# Minibinder variants against a Bacillales SHSP domain-containing protein

Target sequence: MNKKGDFHPFNLDELEKWMENYFLDPHSSYLDQITFRIDLYETEDNIIIEALLTGCTPQDVTVSLKDNDVIIKAVKKDDSASVPCSQPCMRTVILPFPVIHNNVSAAFSNEILEIYINKNMTGPGCNRDIIIKC

Starting binder: GPPEKIVLWFRKDGKYIPRIIDAKDFDPDLVLEAMDEFAKRNPAPARSRQYQEFKKWLEELRQ

Predicted starting complex, target first:
Amino acid sequence: MNKKGDFHPFNLDELEKWMENYFLDPHSSYLDQITFRIDLYETEDNIIIEALLTGCTPQDVTVSLKDNDVIIKAVKKDDSASVPCSQPCMRTVILPFPVIHNNVSAAFSNEILEIYINKNMTGPGCNRDIIIKC
Amino acid sequence: GPPEKIVLWFRKDGKYIPRIIDAKDFDPDLVLEAMDEFAKRNPAPARSRQYQEFKKWLEELRQ
């Protein structure tokens, strides 16, 4: 005689819907398409933001921290015309905490910008630009 | 051993939101089965680093 066999917190259909909430977001996919792709994940020591900056020069990439915001700019220089301004490609990652209080480093390699937000080391607590290591 | 809790981040309305995932709340075998089915329908999302780290954590919990 089996005990009551259908007591589970999740079934496969509920788990699929739960996973869609975590791994599929059409609004963020739209932003990725019109600017550049961002992936964010967490390890034991860091929150890591990756930006795919295909076709951008690393010298025109800036990373800025403002309160809760990580601001990524990639500015393409348009030397085919006399236009006084370039159109920047910019994305803001909004975090639920003031990231200015964390130690943050950045590296650009293979067309990928990586930003490391250290969970265990404090930063200076001010709005600032982050030096990008190449 | 693997940690009892991890953090998953998702995107909602352009913002990044963390959630604490507690091993006590999941049957790892059931979730891994669902992840395999999800990956069949959603191969690009299943290549994300967060998906792979979550899968790795669940596999370690089964040990």
């Amino acid at each position: 005689m089996n005990k009551k066999g259908d007591f589970h917190p999740f079934n496969l259909d509920e788990l699929e819907k739960w996973m869609e909430n975590y791994f599929l977001d059409p609004h963020s996919s739209y932003l990725d398409q019109i600017t550049f792709r961002i992936d964010l994940y967490e390890t034991e020591d860091n929150i890591i933001i990756e930006a795919l900056l295909t076709g951008c020069t690393p010298q025109d990439v800036t990373v800025s921290l403002k309160d809760n915001d990580v601001i990524i700019k990639a500015v393409k220089k348009d030397d085919s015309a006399s236009v006084p301004c370039s159109q920047p490609c910019m994305r803001t990652v909004i975090l639920p905490f003031p990231v200015i209080h964390n130690n943050v480093s950045a590296a650009f390699s293979n067309e990928i910008l990586e930003i490391y937000i250290n969970k265990n080391m404090t930063g200076p607590g001010c709005n600032r630009d982050i030096i990008i290591k190449c | 051993g693997p940690p009892e809790k991890i953090v998953l981040w998702f995107r909602k309305d352009g913002k990044y939101i963390p959630r604490i995932i507690d091993a006590k709340d999941f049957d790892p075998d059931l979730v891994l089965e669902a992840m395999d089915e999800f990956a069949k329908r959603n191969p690009a999302p299943a290549r994300s680093r967060q998906y792979q780290e979550f899968k790795k954590w669940l596999e370690e919990l089964r040990q």

Every structure and reported effect comes from a computed prediction of the interface, not from measurement.

## The binder's strands

Round 1. The sequence containing L8F+P18Y is predicted to bind far more loosely than the start. Binder L8 on strand 1 rests against target Y22, and binder P18 on strand 2 against target P96. Two bulky rings may crowd these sites, but the variant has no reliable placement to show it. The start is kept.

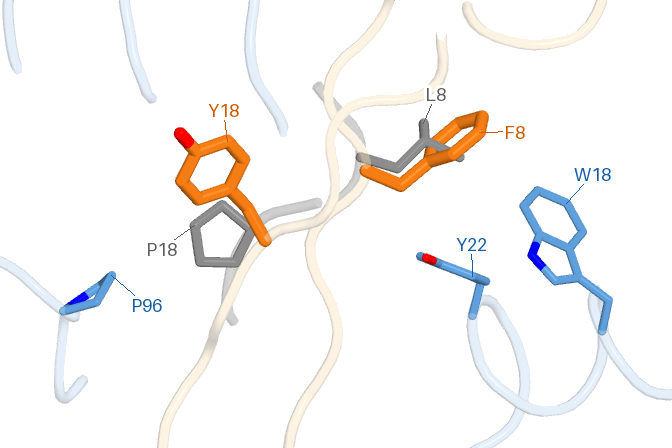
L8F+P18Y laid onto the earlier pose near target W18, Y22 and P96, with old side chains gray, new ones orange and target residues blue. In every panel, a dashed line is a polar contact in that particular model; the discussion ignores those that don't recur across predictions.

Round 2. After W9I+R49Y, the binder is expected to hold on far more loosely than the start. Binder W9 lies against target L40, I47, L95 and P96 and hydrogen-bonds to target E42, while binder R49 forms a salt bridge with target E50. Isoleucine cannot supply that hydrogen bond, nor tyrosine the charge. Either loss could explain why no clear binding position emerges.

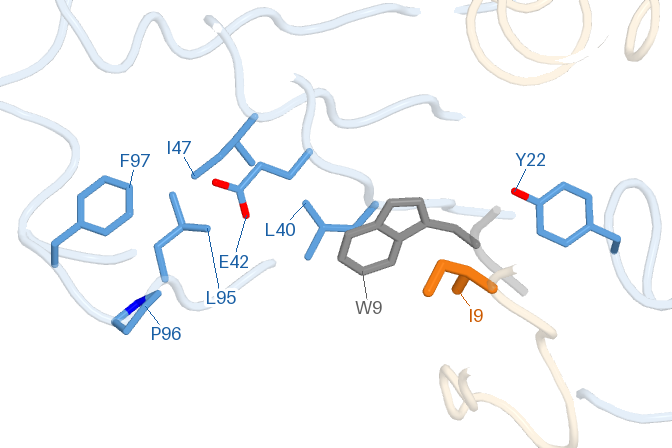
W9I among target L40, E42, I47, L95 and P96.

Round 3. The predicted effect of F10P+R11N+R19E on binding is strongly unfavorable, and the placement is uncertain. In the start, binder F10 and R19 touch target Y22, and binder R11 bonds with target S28 and D32. Proline tends to break strands, and both positive charges disappear, so several causes are plausible.

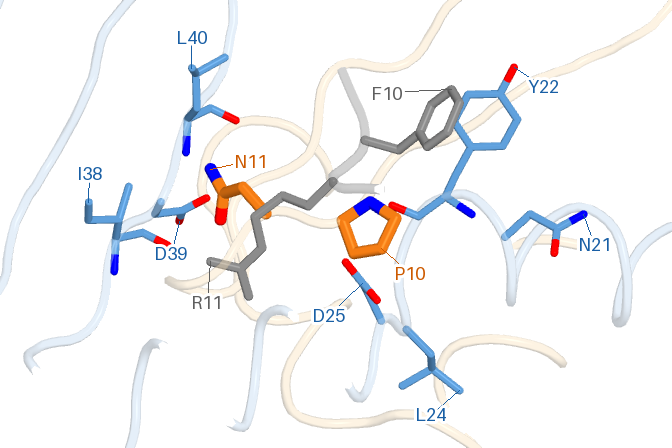
F10P+R11N laid onto the earlier pose near target Y22, D25 and I38.

Round 4. With V7N+Y16E, the modelled complex seems far more loosely bound than the start, with no settled arrangement. Binder V7 originally touches target E42, while binder Y16 covers target L40 and V93 and pairs backbones with target I94. Charged glutamate probably suits that hydrophobic patch poorly, though V7N may share the blame.

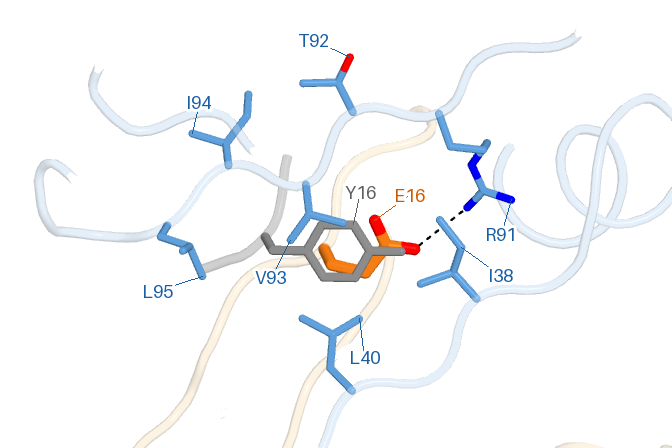
Y16E beside target L40, V93 and I94.

## The binder's loops, helices and adjoining strands

Round 5. Set against the start, the G14H+E53R variant is predicted to bind tighter. Binder E53 on helix 3 has no lasting contact, whereas R53 reaches target Y41, plausibly because arginine's long side chain and flat charged tip suit an aromatic ring. Binder loop position 14 only grazes the target before and after. Neither replacement is tested alone, and both pass into the best design so far.

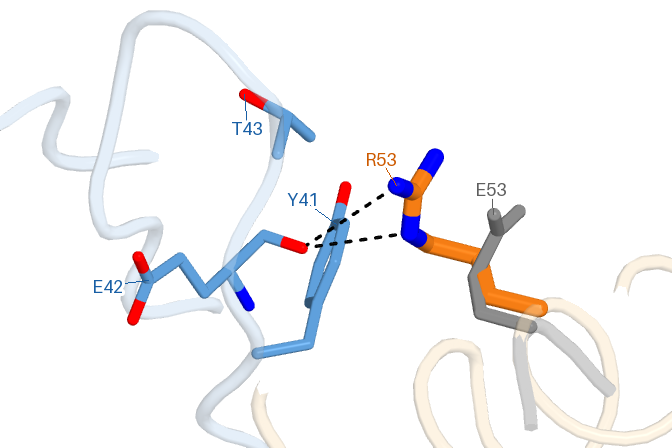
E53R beside target Y41, E42 and T43.

Round 6. The sequence containing W9M+F10L+I20F is predicted to bind far more loosely than the best design so far and cannot be placed reliably. Strand 1 gives up the rings that meet target L40, I47 and Y22, along with the hydrogen bond to target E42. Hydrophobic character alone may be insufficient here, although the new ring at binder position 20, previously without a stable contact, could also interfere.

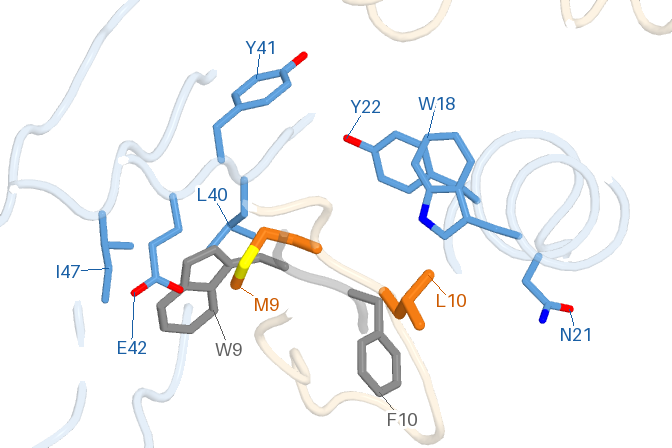
W9M+F10L near target Y22, L40, E42 and I47.

Round 7. After D25N+L30K+R49E, the binder is expected to hold on more loosely than the best design so far. Binder positions 25 and 30 only brush the target either way. Binder E49 still meets target Y41 but loses the salt bridge to target E50 and the backbone hydrogen bond to target D39. An acid facing acids is the likely problem, and added contacts at binder R11 and H14 do not compensate.

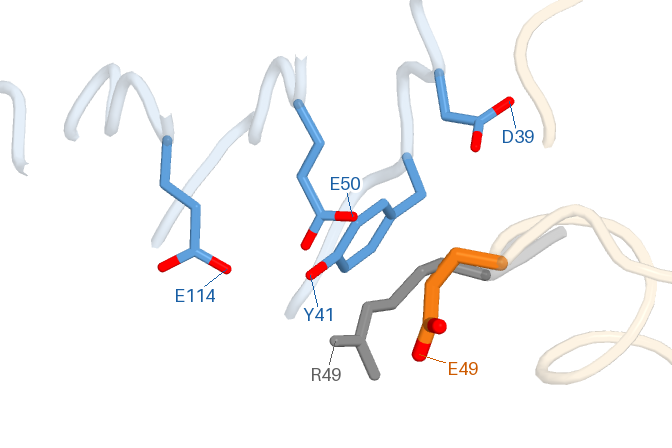
R49E near target D39, Y41 and E50.

Round 8. The computed effect of R19P+D22E on binding is strongly unfavorable, leaving no dependable arrangement. Binder R19 leans on target Y22, while binder D22 has no regular partner. D22E is conservative, so the likelier cause is proline, which removes a backbone hydrogen-bond donor and may distort strand 2.

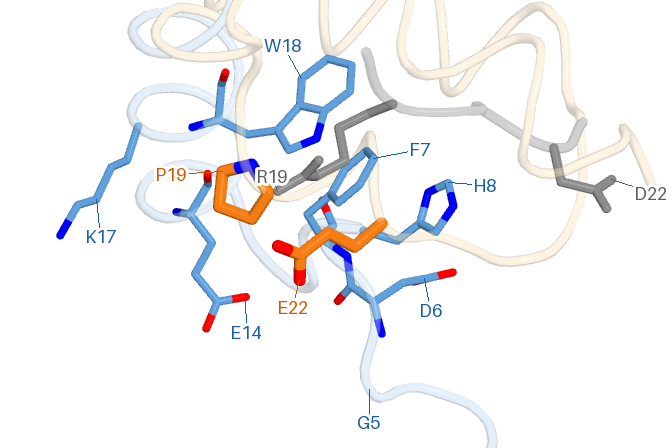
R19P+D22E laid onto the earlier pose near target D6, F7 and W18.

Round 9. With H14D+R19V+Q50N, the modelled complex seems about as tightly bound as the best design so far. Binder D14 gains a salt bridge with target R91 and backbone hydrogen bonds to target S28 and I94. Binder V19 still meets target Y22, and binder N50 remains peripheral. Elsewhere, binder F10 and R11 gain contacts while L8 and P18 lose theirs. Gains and losses may cancel, and the replacements are not kept.

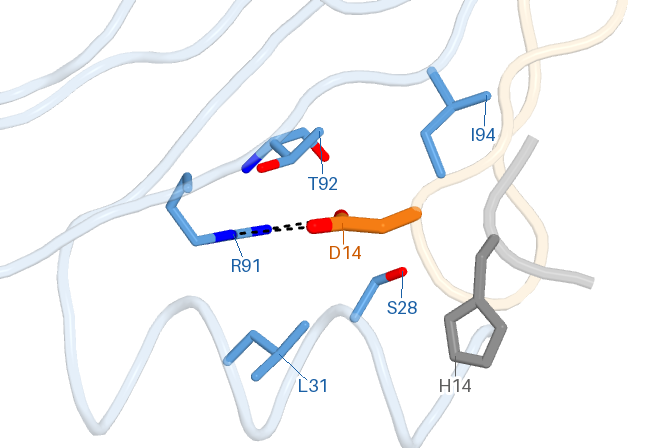
H14D near target S28, R91 and I94.

Round 10. Against the best design so far, the V7Y+L8M variant is predicted to bind far more weakly. Binder Y7 still touches target E42, but binder M8 trades target W18 and Y22 for F23. Binder R11 also loses its hydrogen bond to target S28, and binder K15 leaves target I94, suggesting that the strands sit differently.

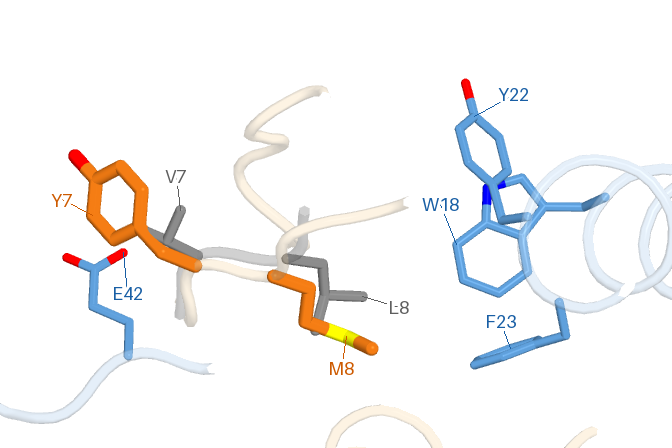
V7Y+L8M near target W18, Y22, F23 and E42.

Round 11. The sequence containing L8M+M35V+Q50F is predicted to bind far more loosely than the best design so far. Beforehand, binder L8 meets target W18 and Y22, binder M35 meets target M19, and binder Q50 skims the surface. Valine may fall short or phenylalanine may crowd its neighbors, but the placement is too uncertain to tell. As in round 10, L8M is also a suspect.

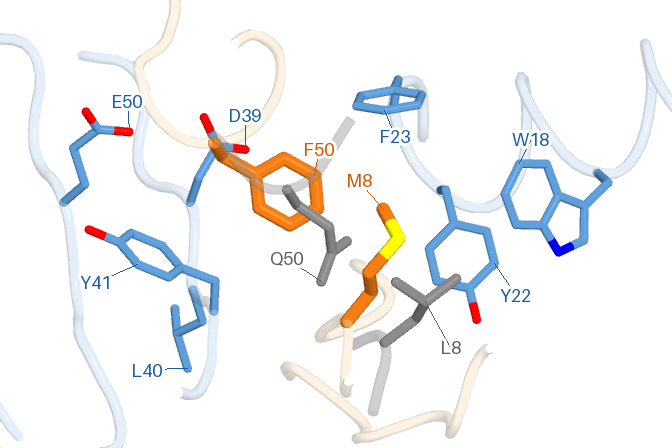
L8M+Q50F near target W18, Y22, F23 and Y41.

## Around target F7, W18 and Y22

Round 12. After H14G+F26I+R47E, the binder is expected to hold on more tightly than the best design so far. Binder F26 has no consistent contact in that design, whereas I26 settles against target F7, a good hydrophobic match. Binder E47 only grazes target R37, and binder R19 gains contact with target D6 and a hydrogen bond to target Y22. Credit cannot be divided, although the return to glycine suggests that binder H14 is dispensable. All three replacements carry forward alongside E53R.

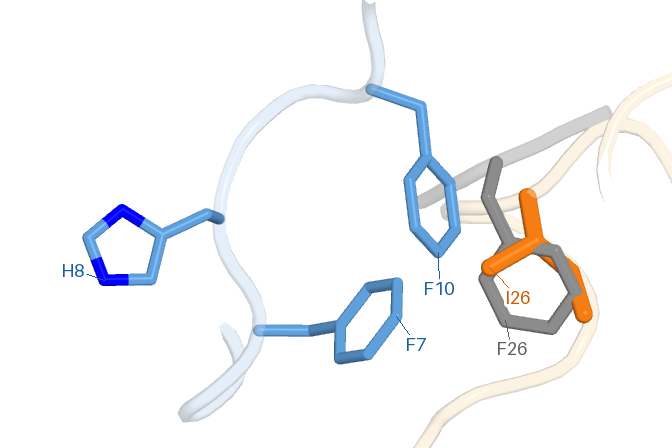
F26I beside target F7, H8 and F10.

Round 13. The predicted effect of V7H+F54M on binding is strongly unfavorable relative to the round 12 design. Binder H7 stays against target E42, but binder position 54 switches from target W18 to F7. Binder L8 also loses target W18, so poorer coverage of that large ring may contribute.

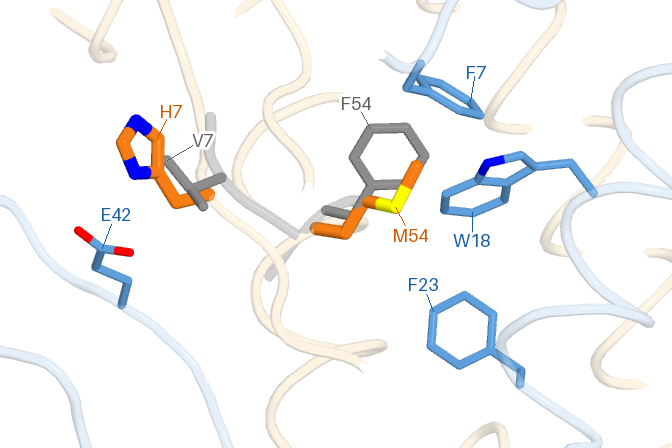
V7H+F54M near target F7, W18 and E42.

Round 14. With R19W+V31A, the modelled complex seems far more loosely bound than the best design so far. Binder W19 touches target F7, W18 and Y22 but lacks arginine's hydrogen bonds to target Y22 and the D6 backbone. On helix 1, the shorter binder A31 scarcely reaches target L15, which valine contacts. The added aromatic packing apparently cannot offset these losses.

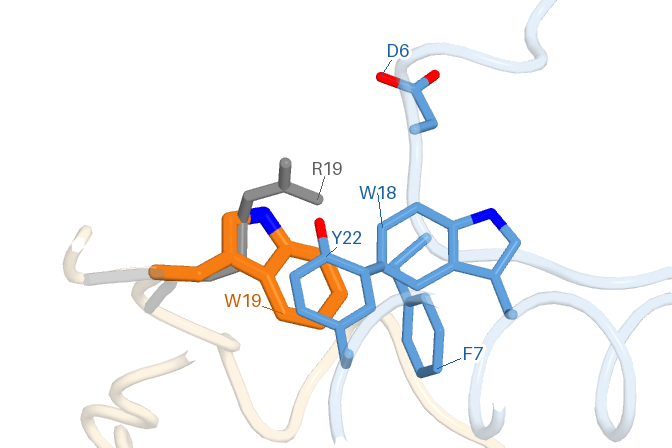
R19W among target D6, F7, W18 and Y22.

## Binder helix 3 and the strand contacts

Round 15. Compared with the best design so far, the I26V+Q50T+Y51F variant is predicted to bind more weakly. Binder V26 keeps target F7, binder T50 and F51 keep target F23, and T50 adds a hydrogen bond to the backbone of target L40. These local contacts do not explain the decline. It may reflect binder L8 losing target W18 and binder R19 losing its packing against target D6.

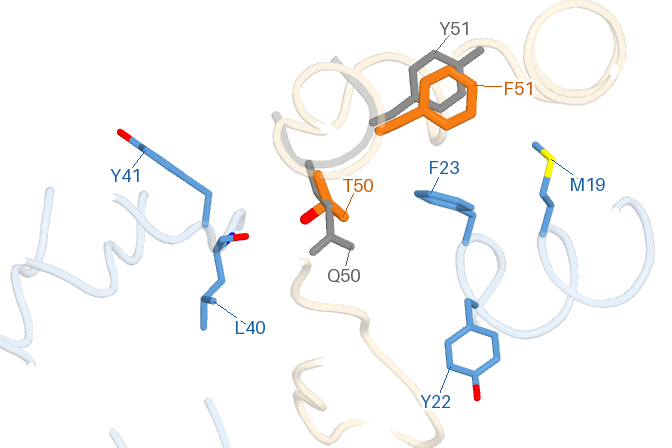
Q50T+Y51F near target F23, L40 and Y41.

Round 16. The sequence containing Y16H+R53K+F54Y is predicted to bind far more loosely than the best design so far. Binder H16 retains tyrosine's partners, but binder K53 only brushes target Y41 and T43, where arginine sits closely. Binder Y54 leaves target W18 for F23 and a hydrogen bond to target H8, while binder I21 and I26 both lose target F7. Looser packing around several target rings is a plausible cause.

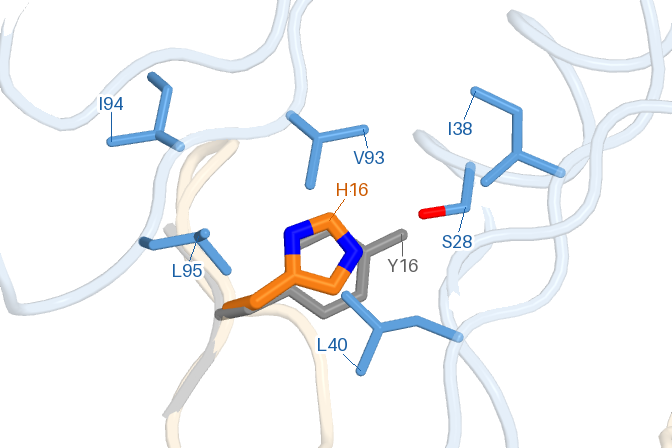
Y16H beside target L40, V93 and I94.

Round 17. After V7M+Q50M, the binder is expected to hold on far more loosely than the best design so far. Binder M50 keeps target F23 and adds Y41, but binder M7 hardly reaches target E42, and binder I21 and I26 again lose target F7. Valine's compact, branched shape may support strand 1 better, which fits every replacement at position 7, though none is tested alone.

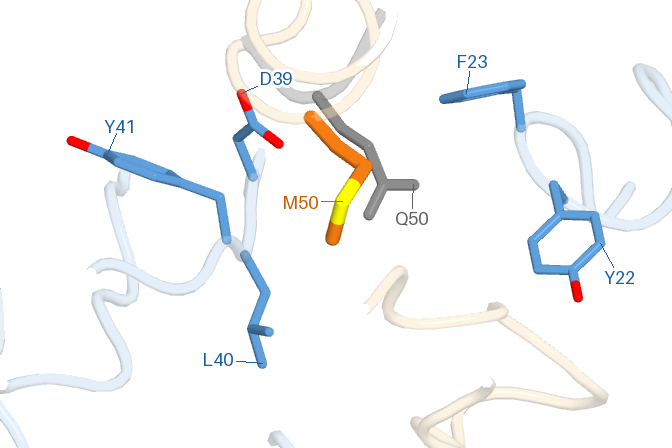
Q50M near target F23, L40 and Y41.

Round 18. The computed effect of L8S+R53K on binding is strongly unfavorable against the best design so far. Small, polar binder S8 loses leucine's contacts with target W18 and Y22. Binder K53 keeps target Y41 but not T43, and binder R19 no longer lies against target D6 or Y22. Uncovering the aromatic patch probably matters, and lysine may add to the cost.

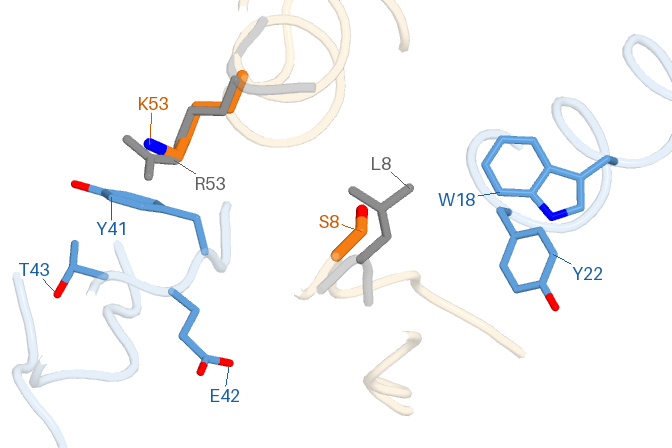
L8S+R53K near target W18, Y22, Y41 and T43.

## The whole interface

The best design overall comes from round 12 and differs from the start by F26I+R47E+E53R. It is predicted to bind far more tightly than the start, with a confidently modelled interface.

Final binder: GPPEKIVLWFRKDGKYIPRIIDAKDIDPDLVLEAMDEFAKRNPAPAESRQYQRFKKWLEELRQ

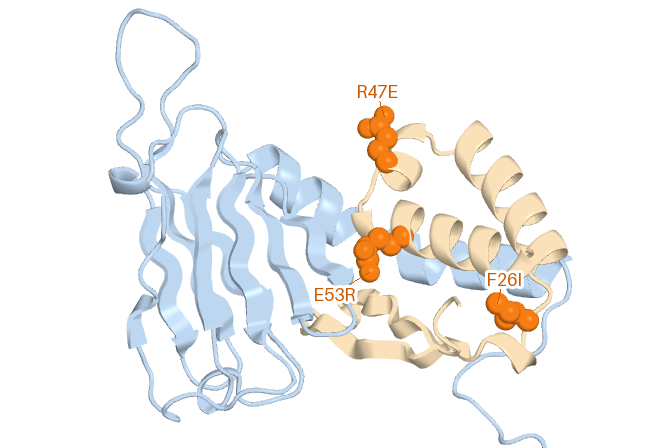
The final complex, with the target pale blue, the binder pale orange and the F26I+R47E+E53R side chains as orange spheres.

Because replacements always come in groups, preferences at single positions are inferences. On the binder's strands, the predictions favor compact V7 against target E42, L8 and aromatic F10 at the target's W18 and Y22 patch, and the large rings of W9 and Y16 over the hydrophobic surface around target L40. Binder W9 also hydrogen-bonds to target E42, and binder R11 and R19 to target S28 and Y22, respectively.

Beyond the strands, they favor hydrophobic binder I26 against target F7, and binder V31, M35 and F38 along target L15, M19 and F23. On binder helix 3, they favor positive R49 beside target E50, R53 against target Y41, and aromatic Y51 and F54 against target F23 and W18.

The predictions disfavor designs with proline replacements in the binder's strands, acids at binder positions 16 or 49, lysine at 53, or the tested substitutes for V7, L8, W9 and F54. They favor preserving these existing contacts over adding new ones at their expense.